Biochemist: The target is a ribonuclease H1 N-terminal domain-containing protein from leotiomyceta: MVSERRRNNLEYYAVVTGRLDEPAIFSSWGDAHPRVTGCKAEFKGFVSIQEARDYMERKGFAGWKEIIKDTALETTPARNSMAYYAVAHGANPGIRDFWYGPEGASQAVHEISGACHKHFRTKEQAEAFIEDWKETYAEVWRRAVKEALDNGLRPLGMKLDTKEILRGANQDPAINGISQRFDSVMSFT

The starting nanobody, numbered sequentially along its chain, is: EVQLVESGGGLVQAGGSLRLSCAASGFTISRLLMDWYRQAPGKQRVVVASIFPGGTTKYSNSVKGRFTISRDNAKNTVYLQMNSLKPEDTAVYYCAAKNIWSFSDSNQYWGQGTQVTVSS

In silico complex, binder last:
């Protein structure tokens, strides 16, 4: 009960490895999720920036990037206030102000591999989260395609499955990122 | 052919230094995560140093301050400078390359390994 409430208060995501060129701390889960989902990644979510920095130091880094957005800070709804449930990736992406029920956010992410969602204090924060996710998903895909081209592949010899890029167990930043890799999302031979 | 070839291993007295090299052929290392692993007799292979595509380095606690990983993109080679060597550093050292932007398991490459023996 208490630990579940604490997990919902995460504001910083420290990423050691994943789909990024340098270790980084993100304030936006939308900026982090496509980089750590469906791939072998190491990351953890924290309530405070200092905890995230301490984690990076314990991992052996003397430096990392910090990508902190005002729209992704202080996102936890006040008790007894309306919350905005944002689904960036799921069956019915969008923003709702309720979790349960036929059109609730719970149904939009139920049993969806690689689903991305979070609740917010304001609608503006929820909108920014979805936009962050869209931009990051596009960047991850762009980099994967560019990497294939740089290795000599061309469109006729590529098998690209955009549906599979995020496939994997749902990520839980409080416990650590999923360590499983896709068997093959993109073939280059 | 895609290969990683380690060199520079050998026998050295405690307190000495060695520089390992890992030369890549058939692919370019500049955008890859490059690791040095070691495997001591009877133990699991563990990472001791990493260099990220952006240049950030990471070290295990056992080698921090004594080992330095570096990359020369022009020579397509990664180095491990090992100073203040201890008998506990005795192991086979492996170079590994990971394409962190690929979603295929076949995009990780390993060298054959080079033996480092540190005598007391």
């Amino acid at each position: 009960m208490v630990s579940e409430r604490r997990r919902n208060n995460l504001e910083y995501y420290a990423v050691v490895t994943g789909r990024l060129d340098e270790p980084a701390i993100f304030s936006s889960w939308g900026d982090a999720h496509p980089r750590v989902t469906g791939c072998k990644a190491e990351f953890k979510g924290f309530v405070s920036i200092q905890e995230a920095r301490d984690y990076m130091e314990r991992k052996g880094f003397a430096g990392w990037k910090e990508i902190i957005k005002d729209t992704a800070l202080e996102t936890t709804p006040a008790r007894n206030s309306m919350a905005y449930y944002a689904v960036a990736h799921g069956a019915n992406p969008g923003i709702r102000d309720f979790w349960y029920g036929p059109e609730g956010a719970s149904q939009a992410v139920h049993e969806i591999s690689g689903a991305c969602h979070k609740h917010f204090r304001t609608k503006e924060q929820a909108e920014a989260f979805i936009e962050d996710w869209k931009e990051t998903y596009a960047e991850v895909w762009r980099r994967a395609v560019k990497e294939a081209l740089d290795n000599g592949l061309r469109p006729l010899g590529m098998k690209l499955d955009t549906k599979e890029i995020l496939r994997g167990a749902n990520q839980d930043p409080a416990i650590n990122g999923i360590s499983q890799r896709f068997d093959s999302v993109m073939s280059f031979t | 052919e895609v290969q990683l070839v380690e060199s520079g291993g050998g026998l050295v007295q405690a307190g000495g230094s060695l520089r390992l090299s890992c030369a890549a052929s058939g692919f370019t290392i500049s955008r890859l995560l490059m690791d040095w692993y070691r495997q001591a007799p009877g133990k699991q292979r563990v990472v001791v140093a990493s260099i990220f595509p952006g240049g950030t380095t990471k070290y295990s606690n056992s080698v921090k301050g004594r080992f330095t990983i570096s990359r020369d993109n022009a020579k397509n080679t990664v180095y491990l400078q090992m100073n203040s060597l201890k008998p506990e550093d005795t192991a086979v050292y492996y170079c590994a390359a990971k394409n962190i932007w690929s979603f295929s398991d076949s995009n990780q490459y390993w060298g054959q390994g080079t033996q480092v023996t540190v005598s007391s």

Structural biologist: Every structure and outcome here is a computational prediction, with no experimental confirmation.

Biochemist: The first round is F103D, in the binder's CDR3. What happens?

Structural biologist: It is predicted to be harmless but no improvement, so the starting design remains the parent. F103 rests against the target's R19, A144, I165 and V185, a mostly nonpolar patch. Aspartate gives that up and only grazes target G38 and C39, while the pose shifts and binder N99 and W101 lose contact with target E147. The contacts don't explain why those losses cost so little.

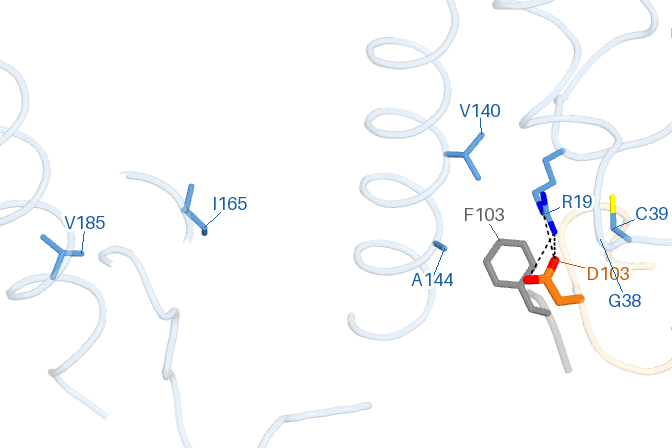
F103D, with the old side chain in gray, the new one in orange and target residues, including R19, A144, I165 and V185, in blue. In every panel, a dashed line is a polar contact in that particular model; the discussion ignores those that don't recur across predictions.

Biochemist: What about reversing a charge in that loop with D105K?

Structural biologist: Affinity is expected to stay about the same, and the parent keeps D105. The aspartate forms a salt bridge with target R181 but also sits near the negative charge of target D183. Lysine makes no lasting contact, so losing an attraction and a repulsion together may even out.

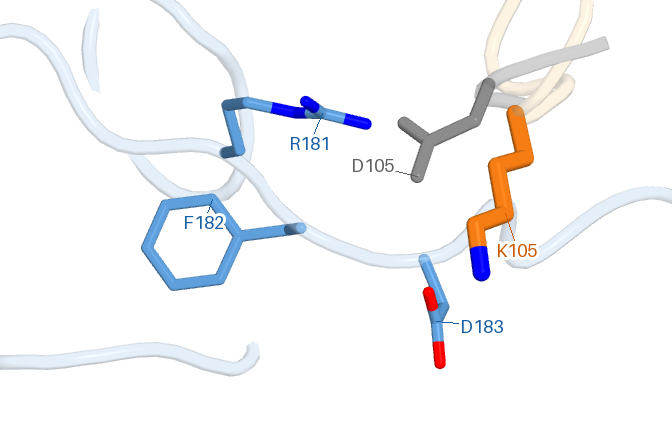
D105K beside target R181, F182 and D183.

Biochemist: And S104Q, between those two positions?

Structural biologist: It matches the parent in silico and is not kept. The serine's hydrogen bond to target R181, which involves the backbone, gives way to a glancing contact with target S184. That bond seems to contribute little.

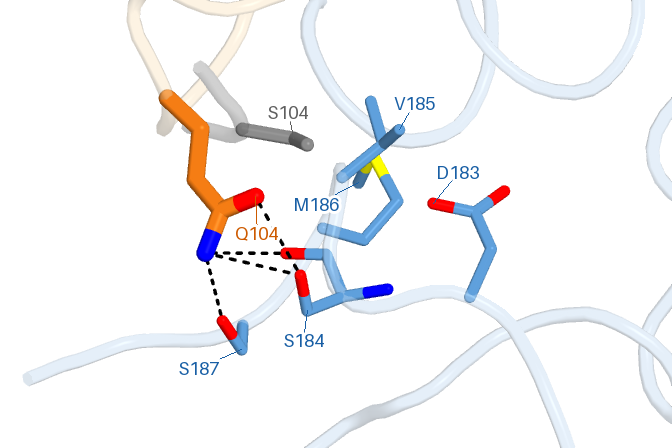
S104Q with target residues D183 through S187.

Biochemist: How does I29V, in CDR1, fare?

Structural biologist: It is predicted to be helpful, and this design becomes the parent. Neither isoleucine nor valine holds a contact with the target, but binder F27 now meets target N151, and binder F103 meets target W141. Removing one carbon may let the loop settle differently, which would make the benefit indirect.

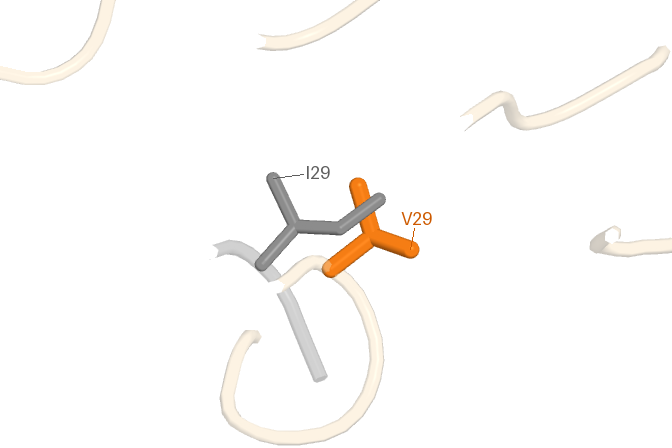
I29V, with no target residue near enough to be drawn.

Biochemist: What does S102G do in CDR3?

Structural biologist: It is expected to reduce affinity, so serine stays. S102 only brushes target E147. Glycine loses that touch, and the contact between binder F27 and target N151 goes too. Since glycine allows more backbone conformations, a looser CDR3 is a plausible cause.

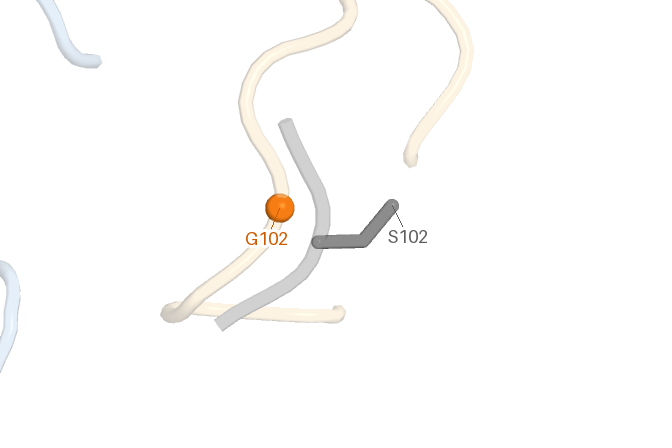
S102G, with no target residue within drawing range.

Biochemist: Suppose the same loop takes I100L.

Structural biologist: That outperforms the parent in silico and is carried forward with I29V. Isoleucine lightly skirts target G18 through D21, and leucine does the same along T17 through L20. Binder N99 actually loses its hydrogen bond and packing with target E147, so the contacts offer no clear explanation. Perhaps branching farther from the backbone suits this loop.

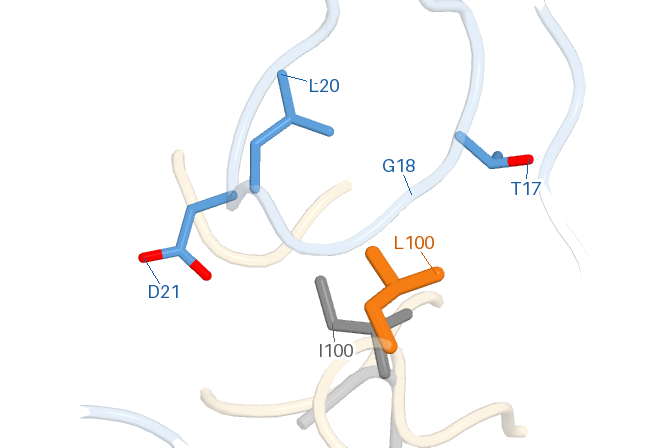
I100L alongside target T17, G18, L20 and D21.

Biochemist: In CDR2, what comes of F52I?

Structural biologist: It is predicted to be very harmful and is discarded. The phenylalanine lies against target V16, T17, D21, P23 and F61, whereas with isoleucine the binder cannot be placed reliably. Both residues are hydrophobic, so this surface probably needs the reach and flat face of the ring.

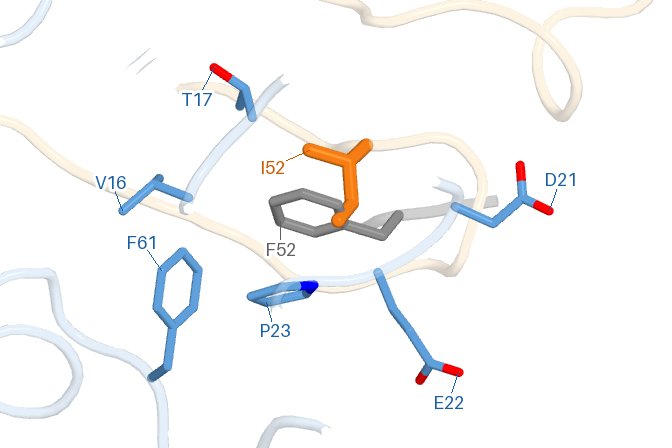
F52I among target V16, T17, D21, E22, P23 and F61.

Biochemist: And next door, P53A?

Structural biologist: The variant underperforms in silico, so proline stays. Either residue touches target D21, but the surroundings change. Binder R31 loses its packing with target D150 and binder Y59 its backbone hydrogen bond with target G60, although binder L100 gains contact with target G18. Proline's constrained backbone may help position the wider interface.

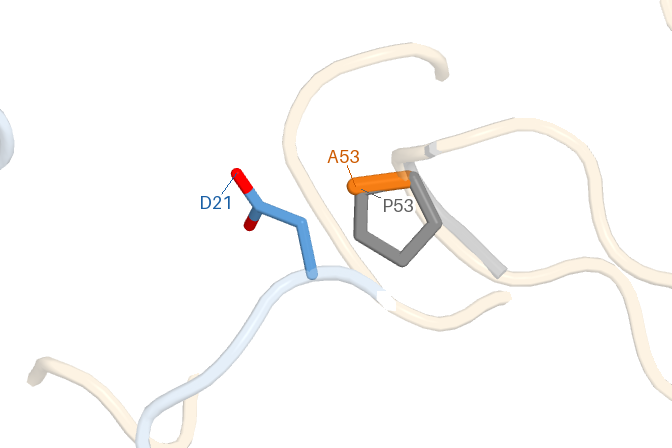
P53A next to target D21.

Biochemist: What is the result for L33H, in CDR1?

Structural biologist: It is expected to reduce affinity sharply, and the parent keeps leucine. Both side chains only graze target T17. Although some contacts appear elsewhere, binder K58 and Y59 lose their hold on target G60, and binder W101 loses its hydrogen bond to target D21. A polar ring may fit poorly here and disturb the neighbouring loops.

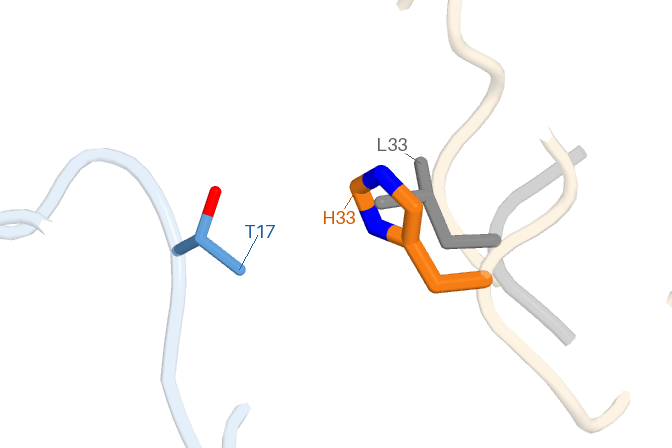
L33H near target T17.

Biochemist: How about K58R, in CDR2?

Structural biologist: This edit is expected to enhance affinity, and it joins I29V and I100L in the parent. Lysine lies along target K59, G60 and F61, and arginine along just G60 and F61. No new contact accounts for the gain. The charge is unchanged, so arginine's flat guanidinium group may simply sit better against that backbone and aromatic ring.

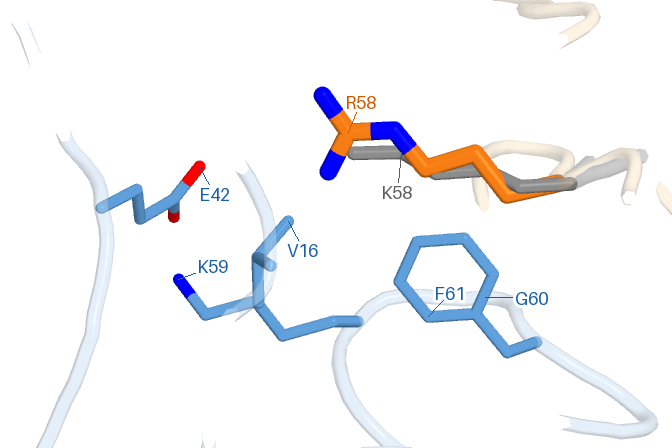
K58R with target V16, E42, K59, G60 and F61.

Biochemist: What happens when G54N adds a side chain to CDR2?

Structural biologist: It comes out level in silico and is not adopted. Asparagine preserves glycine's backbone hydrogen bond with target D21, rests against D21 and E22, and hydrogen bonds to E22. Meanwhile, binder T56 loses its own bond to target E22, so this looks like an exchange of partners with no net gain.

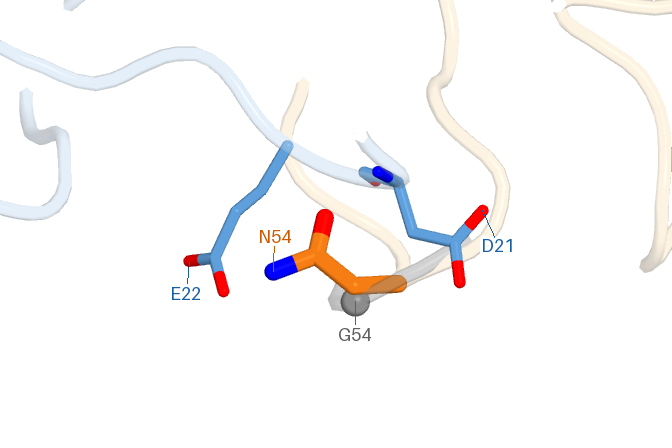
G54N beside target D21 and E22.

Biochemist: And R31K, in CDR1?

Structural biologist: The swap is predicted to be harmless, though without benefit, so arginine stays. In this parent R31 forms salt bridges with target E147 and D150, while lysine retains only the one with D150. A positive charge near this acidic helix face may be enough.

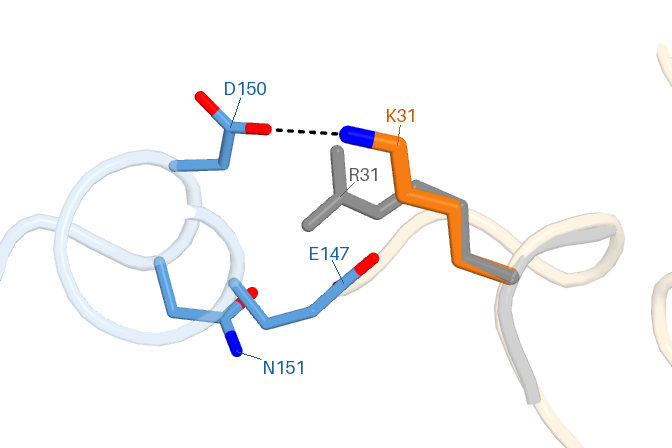
R31K facing target E147, D150 and N151.

Biochemist: What does the round with W101Q, in CDR3, show?

Structural biologist: It underperforms severely in silico and is dropped. Tryptophan nestles against target R19, L20, V140, R143 and E147 and hydrogen bonds to D21, spanning a loop and a helix. With glutamine, no dependable binding arrangement emerges. Glutamine can also donate a hydrogen bond, so the broad aromatic surface is probably what is missed.

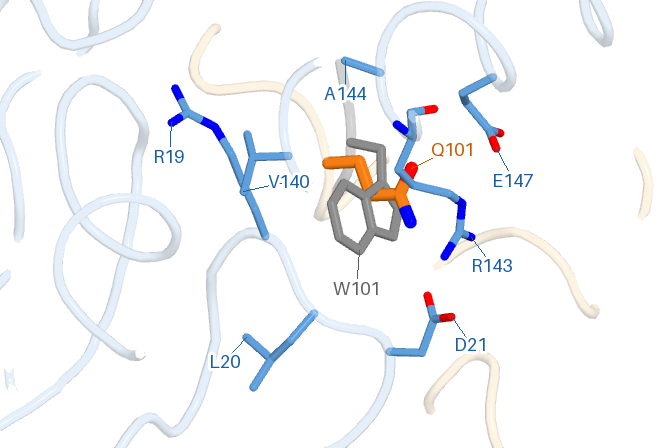
W101Q laid onto the parent's pose, with target R19, L20, D21, V140, R143, A144 and E147.

Biochemist: Back in CDR2, how does G54K compare?

Structural biologist: Little change in affinity is expected, and glycine stays. Like asparagine, lysine keeps the backbone bond with target D21 and leans on D21 and E22, while binder T56 loses its bond to E22. No salt bridge appears despite the acidic neighbours. The backbone seems to matter more here than the side chain.

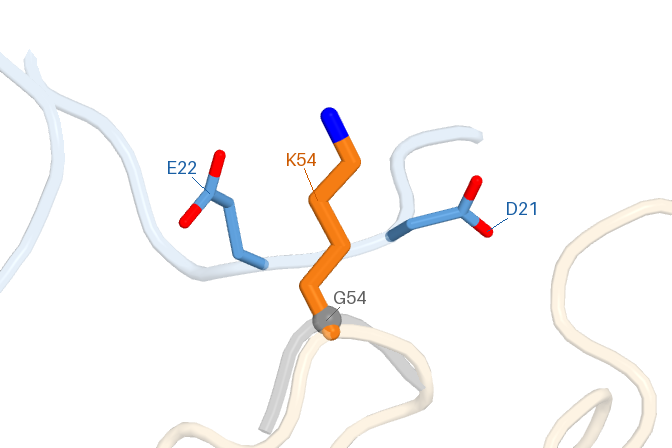
G54K beside target D21 and E22.

Biochemist: What about a larger residue next to it, P53W?

Structural biologist: That is predicted to be harmful and is left behind. Proline sits against target D21, whereas tryptophan only skims D21 and E22. New hydrogen bonds form elsewhere, but target D21 loses its contact with binder F52 and its backbone bond with binder G54, and binder R31 loses its salt bridge to target E147. With both a small and a large replacement faring worse, proline's particular shape probably matters.

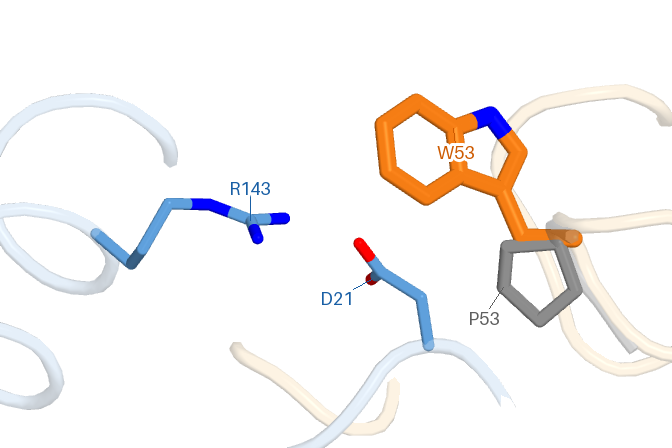
P53W with target D21 and R143.

Biochemist: Does G55Q, in the same loop, change anything?

Structural biologist: It ties with the parent in silico and is not carried forward. Neither glycine nor glutamine engages the target consistently, which suggests room for a side chain but little for it to grip.

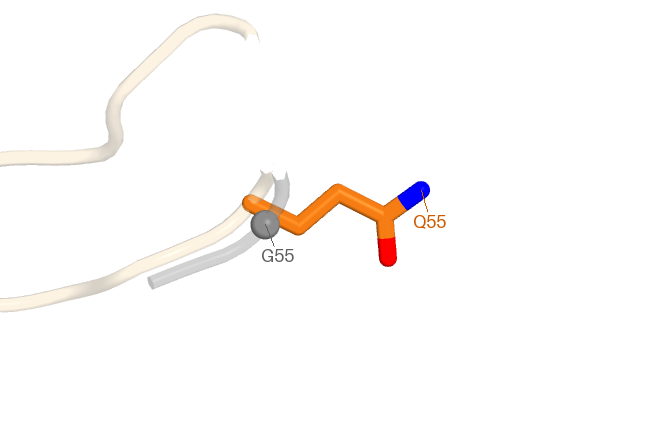
G55Q, with no target residue close enough to show.

Biochemist: And S104D, in CDR3?

Structural biologist: The predicted effect is neutral, so serine remains. In this parent it just brushes target F182 and S184, while aspartate grazes target K159 without forming a salt bridge. Together with S104Q, that points to a tolerant position at the edge of the interface.

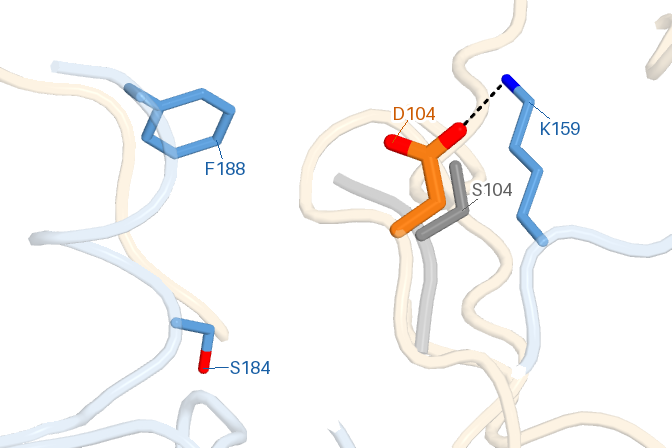
S104D near target K159, S184 and F188.

Biochemist: How does T57Q, in CDR2, turn out?

Structural biologist: It is expected to leave affinity about where it is, and the parent stands. Both residues make only light contact with target G60 and F61. Binder G54, G55 and T56 gain hydrogen bonds to target E22 involving the backbone, and binder F103 loses contact with target M186. Extra hydrogen bonds need not help, perhaps because they replace bonds to water.

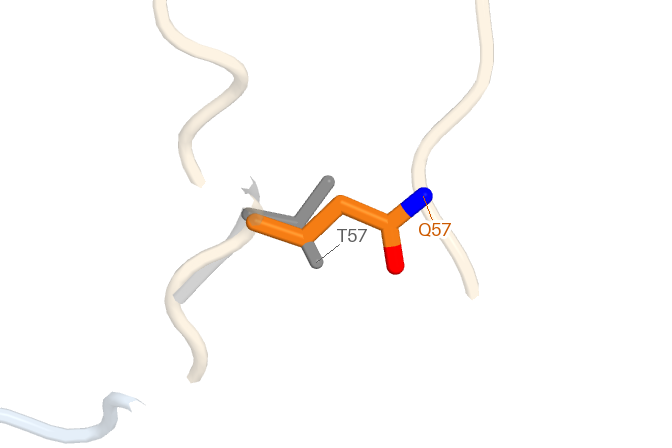
T57Q, with no target residue near enough to appear.

Biochemist: Which design is best overall?

Structural biologist: The one carrying I29V/K58R/I100L, which far outperforms the start in silico and has a confidently predicted interface. Its sequence is: EVQLVESGGGLVQAGGSLRLSCAASGFTVSRLLMDWYRQAPGKQRVVVASIFPGGTTRYSNSVKGRFTISRDNAKNTVYLQMNSLKPEDTAVYYCAAKNLWSFSDSNQYWGQGTQVTVSS

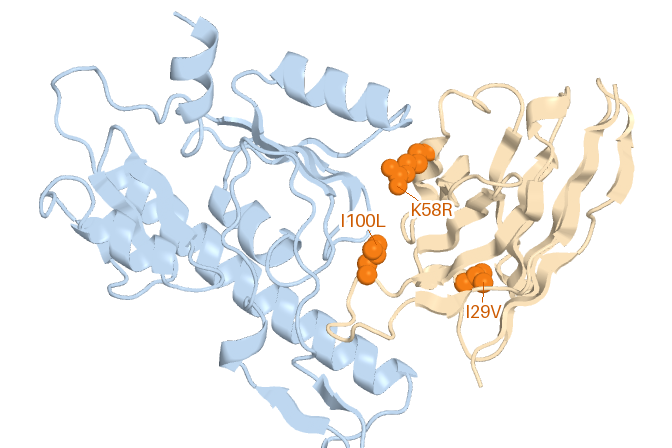
The whole final complex, with the target in pale blue, the binder in pale orange and the side chains changed by I29V/K58R/I100L as orange spheres.

Biochemist: So what does this target want from a binder?

Structural biologist: The predictions favor two aromatic anchors on the binder: F52 against the target surface around T17, P23 and F61, and W101 between the target's R19 to D21 loop and the helix bearing V140, R143 and E147. Around these, they favor proline at binder position 53, a backbone at 54 that can bond with target D21, and arginine at 58 against target G60 and F61. Either arginine or lysine serves at binder position 31, near target D150.

Binder residues with little direct contact matter too, and the predictions prefer valine at 29 and leucine at 33 and 100. Positions 54, 55, 57, 103, 104 and 105 accept the replacements tried without improving, even though F103 looks well embedded. The changes to avoid are removing either aromatic anchor, replacing P53, or putting histidine at 33 or glycine at 102. The predicted gains all come from conservative edits that adjust a side chain's shape while keeping its chemistry.